The starting design is a nanobody set against the proteinase inhibitor I42 chagasin domain-containing protein of Methanosarcina.

Target sequence: MQELEVLPPINAAVGEIFEISIPSNPSSTGYNCLLSEMPSCVYFVESTYVPDEPTIPGKGGTSNFKFVAVESGNGPIIFHSVKFSQPLDILEPTPMQQRFVIVE

Starting nanobody, numbered sequentially along the chain: QVKLEESGGGLVQAGRSLRLSCAASEHIPSDYLMGWFRQAPGKERESVAVILESKGIRSYADSVKGRFTISRDNAKKTLYLQMNSLKPEDTAVYYCAAVARGEIGFGSWGQGTQVTVSS

Folding the sequences together gives this model.
């Protein structure tokens, strides 16, 4: 189930580590949250997945993505919901999830 | 391809220091982000410190700022983490990793080195 939220841009200083958390349920839907684009002013550091409790088959969780801001700039960090099958299937109108980042 | 190997962990009393080393099998370019990560039992892995030599950036998790220092010795192909004023909450397995700009995900992760801080 998708919820629409209006979120302000992430403001980061050069050298700052920041996170983006995205709800996801790959075991139930077959769709994974994949990082697909980021501006050159950040480096991707790591992602982790934290299942919702209780941990049972089909229950969702949260995908956490960490970045470091490395130079002044701005742009969107973009995530897609992707089903790994043959052929590759992208659910429409599943939105790209994005968060704009501003690095100063 | 590039192998990273952590060493220098051990059992240490709170308030003391340790220095971790991460030896690389070959030179890692200055525009790769290198970092130290840790995972305590029952917790998710967290980044501890990162270094981007090409931009002169060294960045730290809030929990370690002022106590830990990341550094890199290119001649020795080694990444270091100097850990001062250790606390029991620093107890974890520590890992190093490297990633190029635009890459999603770090390459190989070593087996890690255990750091245990007793009070």
């Amino acid at each position: 189930m998708q919820e629409l939220e209006v979120l302000p841009p992430i403001n980061a200083a050069v050298g700052e580590i920041f996170e983006i958390s995205i709800p996801s349920n790959p075991s139930s839907t077959g769709y994974n949250c994949l990082l697909s684009e980021m501006p050159s002013c950040v480096y991707f550091v790591e992602s982790t997945y934290v299942p919702d409790e209780p941990t049972i088959p089909g229950k969702g969780g949260t995908s956490n993505f960490k970045f470091v801001a490395v130079e002044s700039g701005n742009g969107p960090i973009i995530f897609h919901s992707v089903k790994f099958s043959q052929p590759l299937d992208i659910l429409e109108p599943t939105p790209m999830q994005q968060r704009f980042v501003i690095v100063e | 391809q590039v192998k990273l190997e952590e060493s220098g962990g051990g059992l240490v009393q709170a308030g003391r220091s340790l220095r971790l080393s991460c030896a690389a099998s070959e030179h890692i370019p200055s525009d790769y982000l290198m970092g130290w990560f840790r995972q305590a039992p029952g917790k998710e892995r967290e980044s501890v410190a990162v270094i981007l030599e090409s931009k002169g950036i060294r960045s730290y998790a809030d929990s370690v700022k002022g106590r830990f220092t990341i550094s890199r010795d290119n001649a020795k192909k080694t990444l270091y983490l100097q850990m001062n004023s250790l606390k029991p909450e620093d107890t974890a397995v520590y890992y190093c990793a490297a990633v190029a700009r635009g890459e999603i995900g770090f390459g190989s992760w070593g087996q890690g080195t255990q750091v245990t801080v007793s009070s």

All structures here are computed, and every verdict on binding is a prediction from the modeled interface, not a measurement.

The binder lies across a mostly β-strand face. In CDR1, Leu33 rests on the target's Tyr43 and Val68, and the Asp31 backbone hydrogen-bonds to Tyr43. From CDR2, Leu52 and Ile57 meet the target's Val70, Lys55 forms a salt bridge with Glu71, and Ser59 bonds to the Gly15 backbone. From CDR3, Arg101 reaches the target's Ser40 and Tyr43, and Ile104 its Leu35. Framework residues Phe37, Arg45 and Ser47 gather around the target's Glu46.

What does Val50→Met/Ile104→Trp do to this design? Predicted affinity is lower. In CDR2, position 50 trades a faint touch on the target's Val68 for packing on Val45. The tryptophan spreads from the target's Leu35 across Ser36, Glu37 and Met38, while binder Arg101 loses its bond to Ser40. Covering more surface evidently need not help.

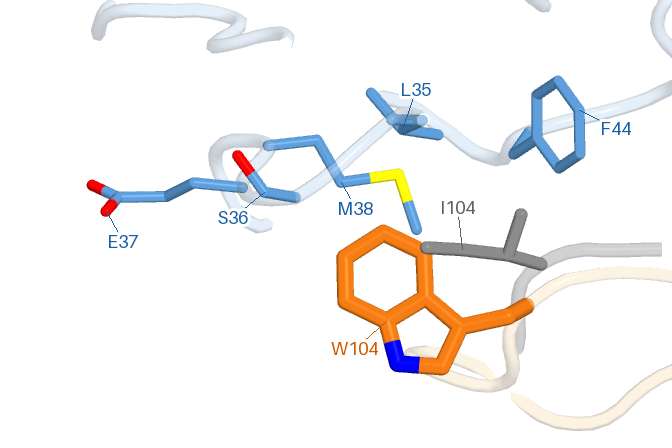
Ile104→Trp beside target Leu35 to Met38, with the old side chain gray, the new one orange and target residues blue. Dashes in these pictures mark polar contacts in a single prediction; the text goes by what most predictions agree on, which may be fewer bonds.

How about Lys55→His/Arg101→Leu? This mutant is predicted to impair binding. Histidine hydrogen-bonds to the target's Glu71 and packs on Val70, but the salt bridge is gone. Leucine still meets the target's Tyr43, yet its side chain cannot bond to the Ser40 backbone. Either loss could be responsible.

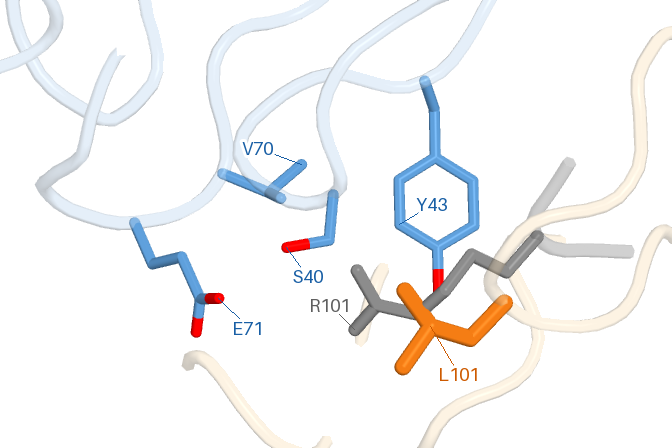
Arg101→Leu with target Ser40, Tyr43, Val70 and Glu71.

What happens with Gly102→Ser/Glu103→Tyr in CDR3? Predicted affinity is about the same. The pose shifts, and the tyrosine lies along the target's Leu35 to Met38. Binder Arg101 swaps its bond to Ser40 for the backbones of Met38 and Pro39, and binder Ile104 leaves Leu35. Gains and losses seem to cancel, and the starting design remains the current lead.

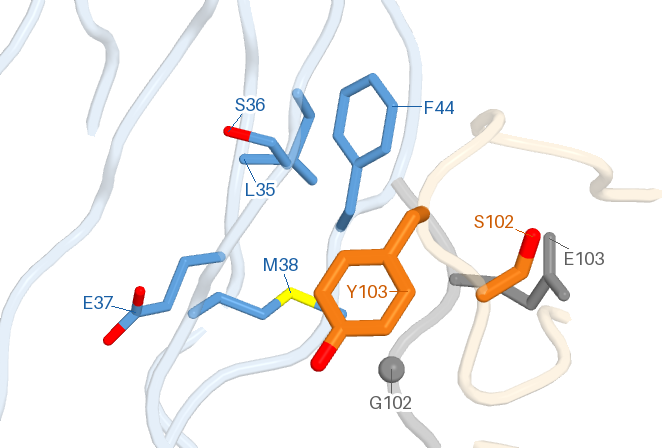
Gly102→Ser/Glu103→Tyr near target Leu35 to Met38, with the old binder laid onto the new pose.

What follows from Ile57→Val alone? Predicted affinity is higher, and this mutant becomes the current lead. One carbon shorter, the CDR2 side chain lets go of the target's Val14 but keeps Val70, and binder Ser47 gains a hydrogen bond to Glu46. Perhaps the smaller hydrophobic group lets the faces settle together more easily.

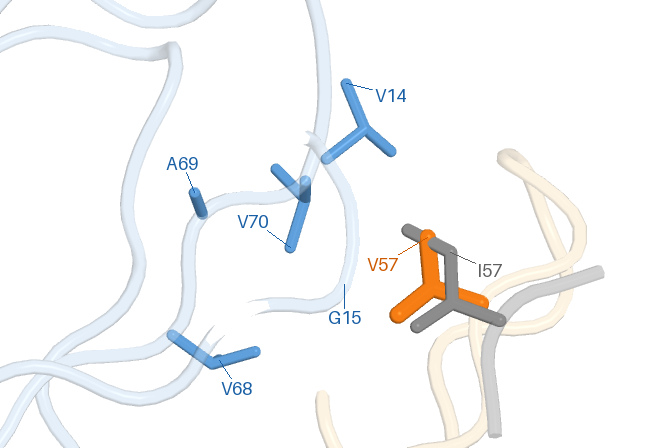
Ile57→Val among target Val14, Gly15 and Val68 to Val70.

Where does Val50→Glu/Lys55→Arg take that design? Predicted affinity is far lower, and no reliable pose emerges. Binder Val50 had been packing on the target's Val68, so a carboxylate there may be stranded against a nonpolar surface. Arginine keeps the charge that paired with the target's Glu71, though its different shape cannot be ruled out as a cause.

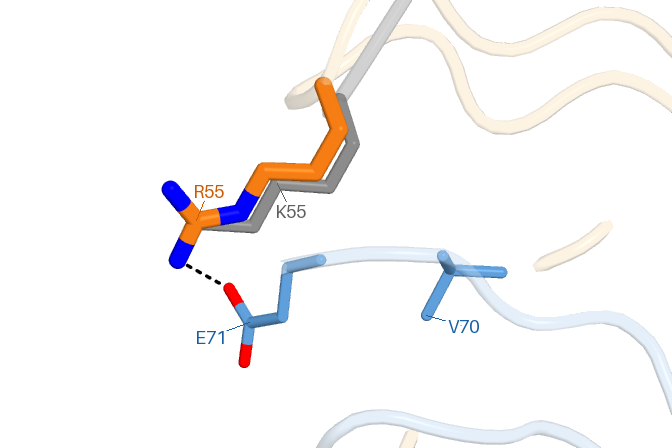
Lys55→Arg beside target Val70 and Glu71.

And if the changes are Val50→Ile/Ala100→Ser? They are predicted to impair binding. Isoleucine keeps the target's Val68 and adds Val45, while position 100 in CDR3 only grazes Tyr43 before and after. The contacts do not explain the decline, although position 50 may have little spare room.

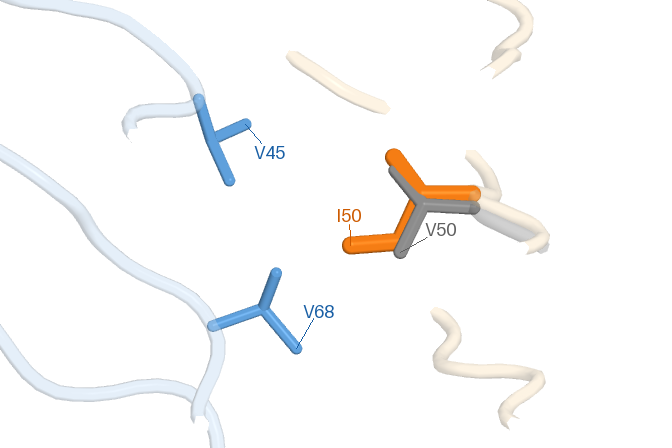
Val50→Ile with target Val45 and Val68.

How does Asp31→Ala/Val99→Ile fare? Its predicted affinity is lower. Alanine preserves the bond to the target's Tyr43, which needs only the binder's backbone. In CDR3, Ile99 now packs on the target's Val45, but binder Ser47 loses both bonds to Glu46 and binder Ser59 comes off Ile17. The new packing may come at the expense of fit elsewhere.

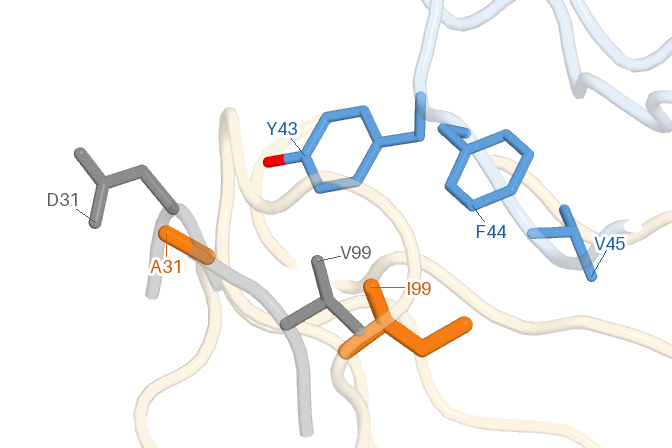
Asp31→Ala/Val99→Ile near target Tyr43, Phe44 and Val45.

What should we expect from Leu33→Ile? It is predicted to impair binding severely, leaving no trustworthy pose. Leucine spanned the target's Tyr43 and Val68. Isoleucine is the same size and similarly hydrophobic but branches nearer the backbone, so this lone change suggests that the site demands a particular shape.

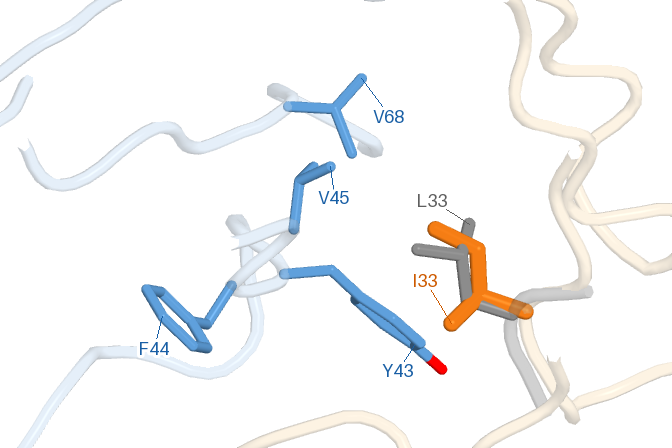
Leu33→Ile with target Tyr43 to Val45 and Val68.

What of Leu33→Gln/Arg101→Val? Predicted affinity is much lower, and the binder cannot be placed with confidence. Glutamine would bring a polar amide to the target's Tyr43 and Val68. Valine cannot reproduce the arginine's bond to the target's Ser40, or the salt bridge to Glu71 it makes in the current lead. Losing leucine may be enough, given the previous mutant.

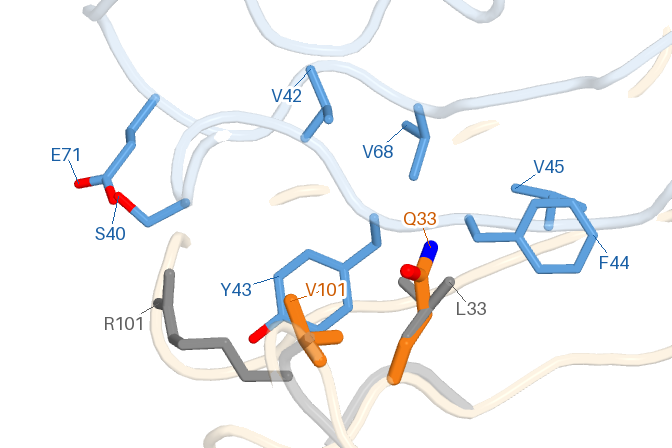
Leu33→Gln/Arg101→Val laid onto the earlier pose, near target Ser40, Tyr43, Val68 and Glu71.

Which way does Asp31→Glu/Val57→Ala move things? Toward far lower predicted affinity, with no dependable pose. Alanine may be too short to cover the target's Val70 as valine does. Glutamate could in principle keep the backbone bond to the target's Tyr43, but the two effects cannot be separated.

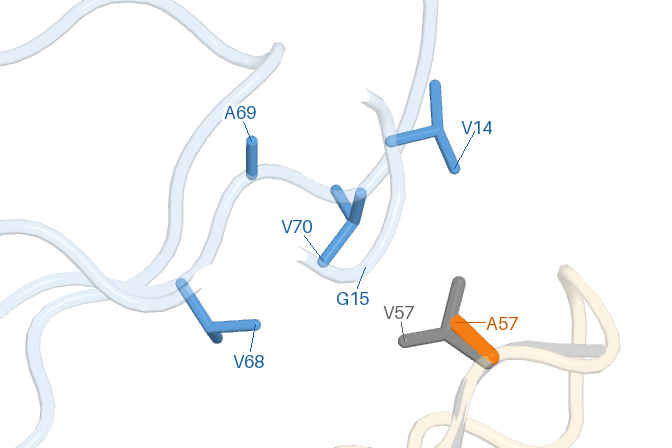
Val57→Ala laid onto the earlier pose, near target Val14 and Val70.

What comes of Val99→Gln/Gly105→Thr? The pair is predicted to improve binding and is carried forward as the current lead. Both CDR3 positions had scarcely reached the target; now Gln99 packs on its Tyr43 and Thr105 on its Phe44. Binder Ser47 gains a bond to Lys66, while binder Arg101 gives up Ser40, Tyr43 and Glu71. Closer packing on the two aromatic residues may outweigh that loss.

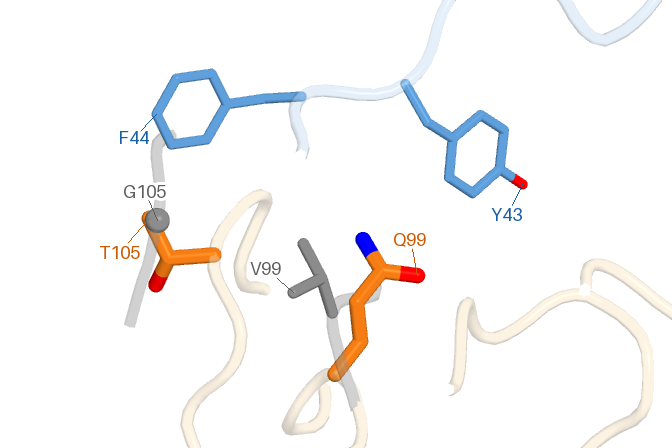
Val99→Gln/Gly105→Thr with target Tyr43 and Phe44.

How does the interface respond to Val50→Tyr/Leu52→Ile? Predicted affinity is sharply lower. The tyrosine leaves the target's Val68 for Ile17 and Val45, and Ile52 keeps Tyr43 but loses Val70. Binder Leu33 also moves from Val68 to Val45, and binder Ser47 loses its bonds to Glu46. The bulky ring may be pushing its neighbors out of register.

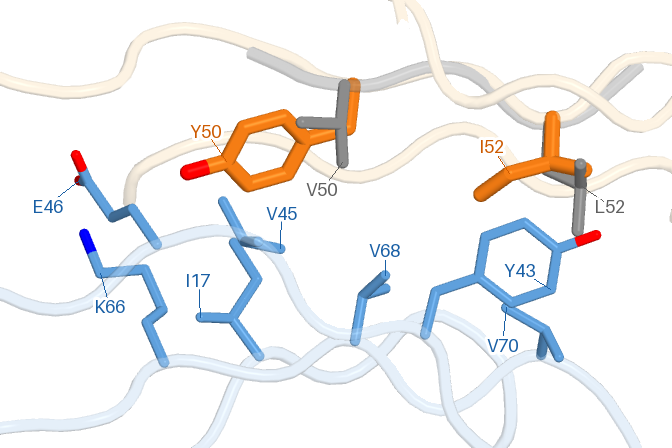
Val50→Tyr/Leu52→Ile with target Ile17, Tyr43, Val45, Val68 and Val70.

Suppose we make Leu52→His/Ser59→Asn instead? This is predicted to impair binding greatly, and no convincing pose is found. Histidine is a polar substitute for a leucine lying on the target's Tyr43 and Val70. Asparagine may be too large where serine bonded to the target's Gly15 backbone and nestled against Ile17.

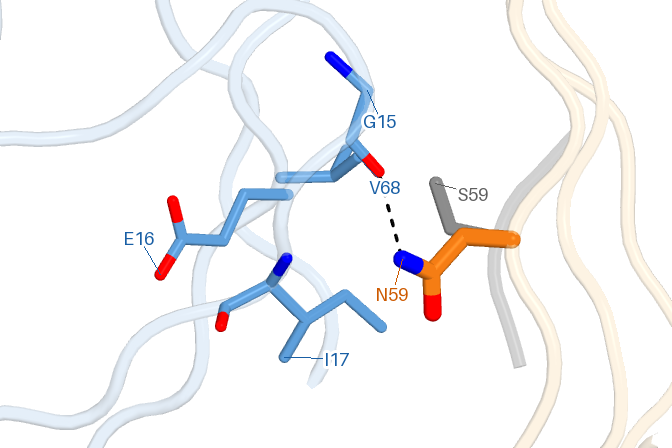
Ser59→Asn beside target Gly15, Glu16, Ile17 and Val68.

What is the effect of Asp31→Ser/Lys55→Leu? Much lower predicted affinity, with the pose left uncertain. Leucine cannot form the salt bridge to the target's Glu71, whereas serine still has the backbone that bonded to Tyr43. The lost charge is a plausible cause, though neither change is tested alone.

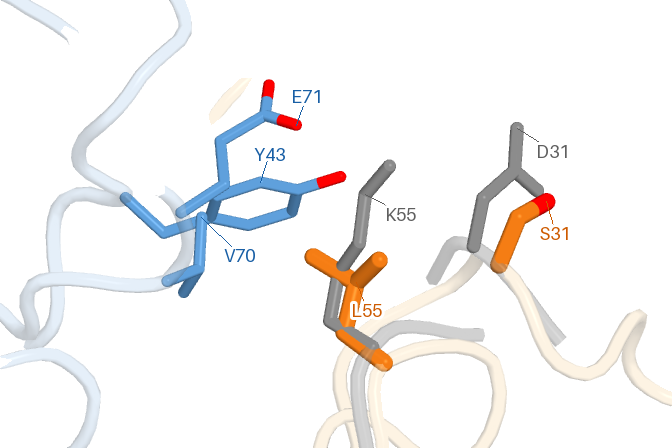
Asp31→Ser/Lys55→Leu laid onto the earlier pose, near target Tyr43, Val70 and Glu71.

Where does Ile104→Phe/Phe106→Tyr leave us? Predicted affinity is higher, making this the current lead. Ile104 had come to rest on the target's Met38 and Phe44, and phenylalanine now covers Leu35, Ser36 and Met38. Also in CDR3, Tyr106 keeps the packing on the target's Val45 and adds a hydrogen bond to its backbone. Binder Gln99 trades Tyr43 for a bond to the Phe44 backbone, Arg101 returns to Tyr43, and Thr105 comes off Phe44. Satisfying the strand's backbone groups may help, but the credit belongs to the pair.

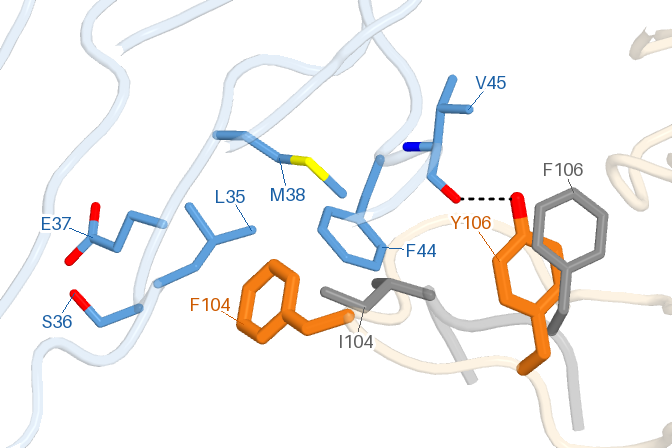
Ile104→Phe/Phe106→Tyr with target Leu35 to Met38, Phe44 and Val45.

What does Ala100→Arg/Glu103→Ser bring? Predicted affinity is essentially unchanged, so the current lead stands. Position 100 makes no lasting contact either way, and position 103 only brushes the target's Met38 and Phe44. Even large changes in charge seem to matter little on this fringe.

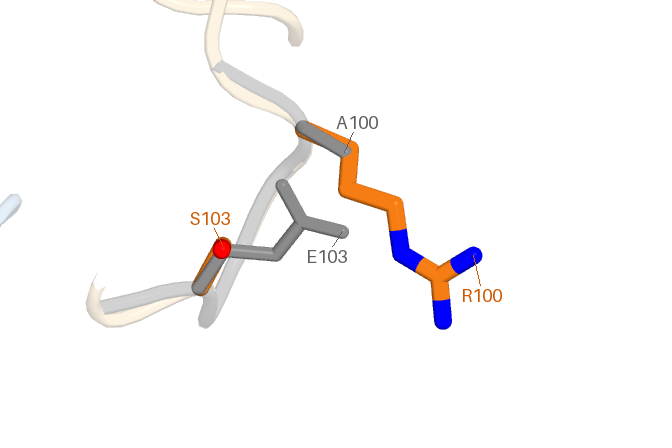
Ala100→Arg/Glu103→Ser, with no target residue close enough to draw.

How do Val57→Thr/Ser59→Arg play out? They are predicted to impair binding heavily, and no credible pose results. Threonine resembles valine in shape but would bring a hydroxyl to the target's Val70. Arginine may simply not fit the place serine occupies beside the target's Gly15 and Ile17.

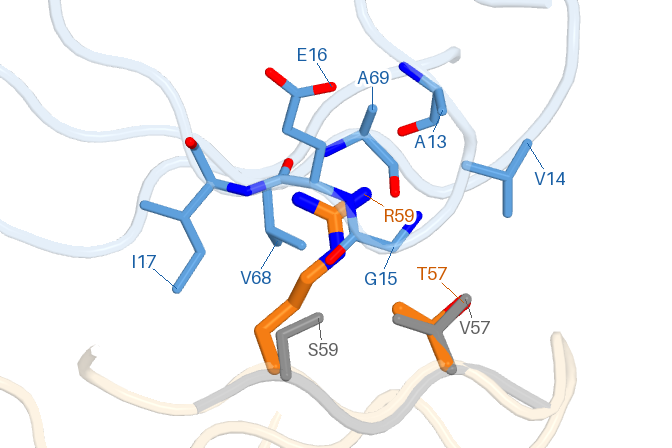
Val57→Thr/Ser59→Arg laid onto the earlier pose, near target Val14, Gly15, Ile17 and Val68.

The best design overall carries Ile57→Val/Val99→Gln/Ile104→Phe/Gly105→Thr/Phe106→Tyr. Its predicted affinity is far higher than at the start, though the modeled interface is only moderately certain.

Final sequence: QVKLEESGGGLVQAGRSLRLSCAASEHIPSDYLMGWFRQAPGKERESVAVILESKGVRSYADSVKGRFTISRDNAKKTLYLQMNSLKPEDTAVYYCAAQARGEFTYGSWGQGTQVTVSS

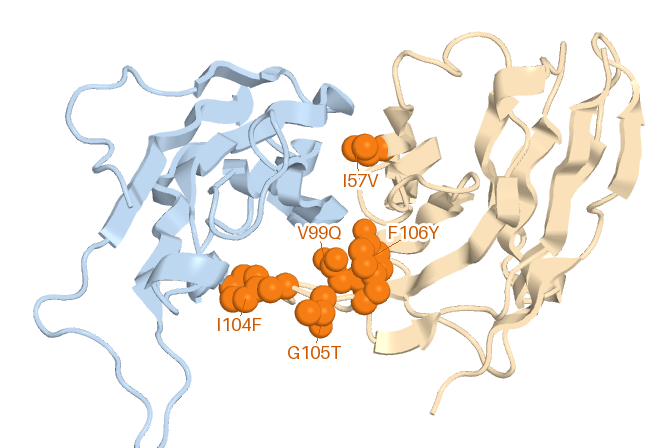
The whole final complex, target pale blue and binder pale orange, with side chains that differ from the start as orange spheres.

So what does this target want? The predictions favor closely fitted aliphatic side chains over its Tyr43, Val68 and Val70: leucine at binder positions 33 and 52, and valine at 50 and 57. Around them, they favor binder Lys55 facing Glu71, a small Ser59 at Gly15, and the backbone of position 31 and Ser47 bonding to Tyr43 and Glu46, respectively. In CDR3, they favor Gln99 and Tyr106 bonding to the backbone of the target's Phe44 and Val45, with Thr105 alongside, Arg101 on Tyr43 and Phe104 over Leu35 and Met38. Binder positions 100, 102 and 103 look tolerant.

The predictions argue against altered branching at 33, extra bulk at 50 or 59, polar groups in the aliphatic cluster, and replacing Lys55. Only the choices of Leu33 and Val57 rest on single changes, so the remaining preferences are less certain.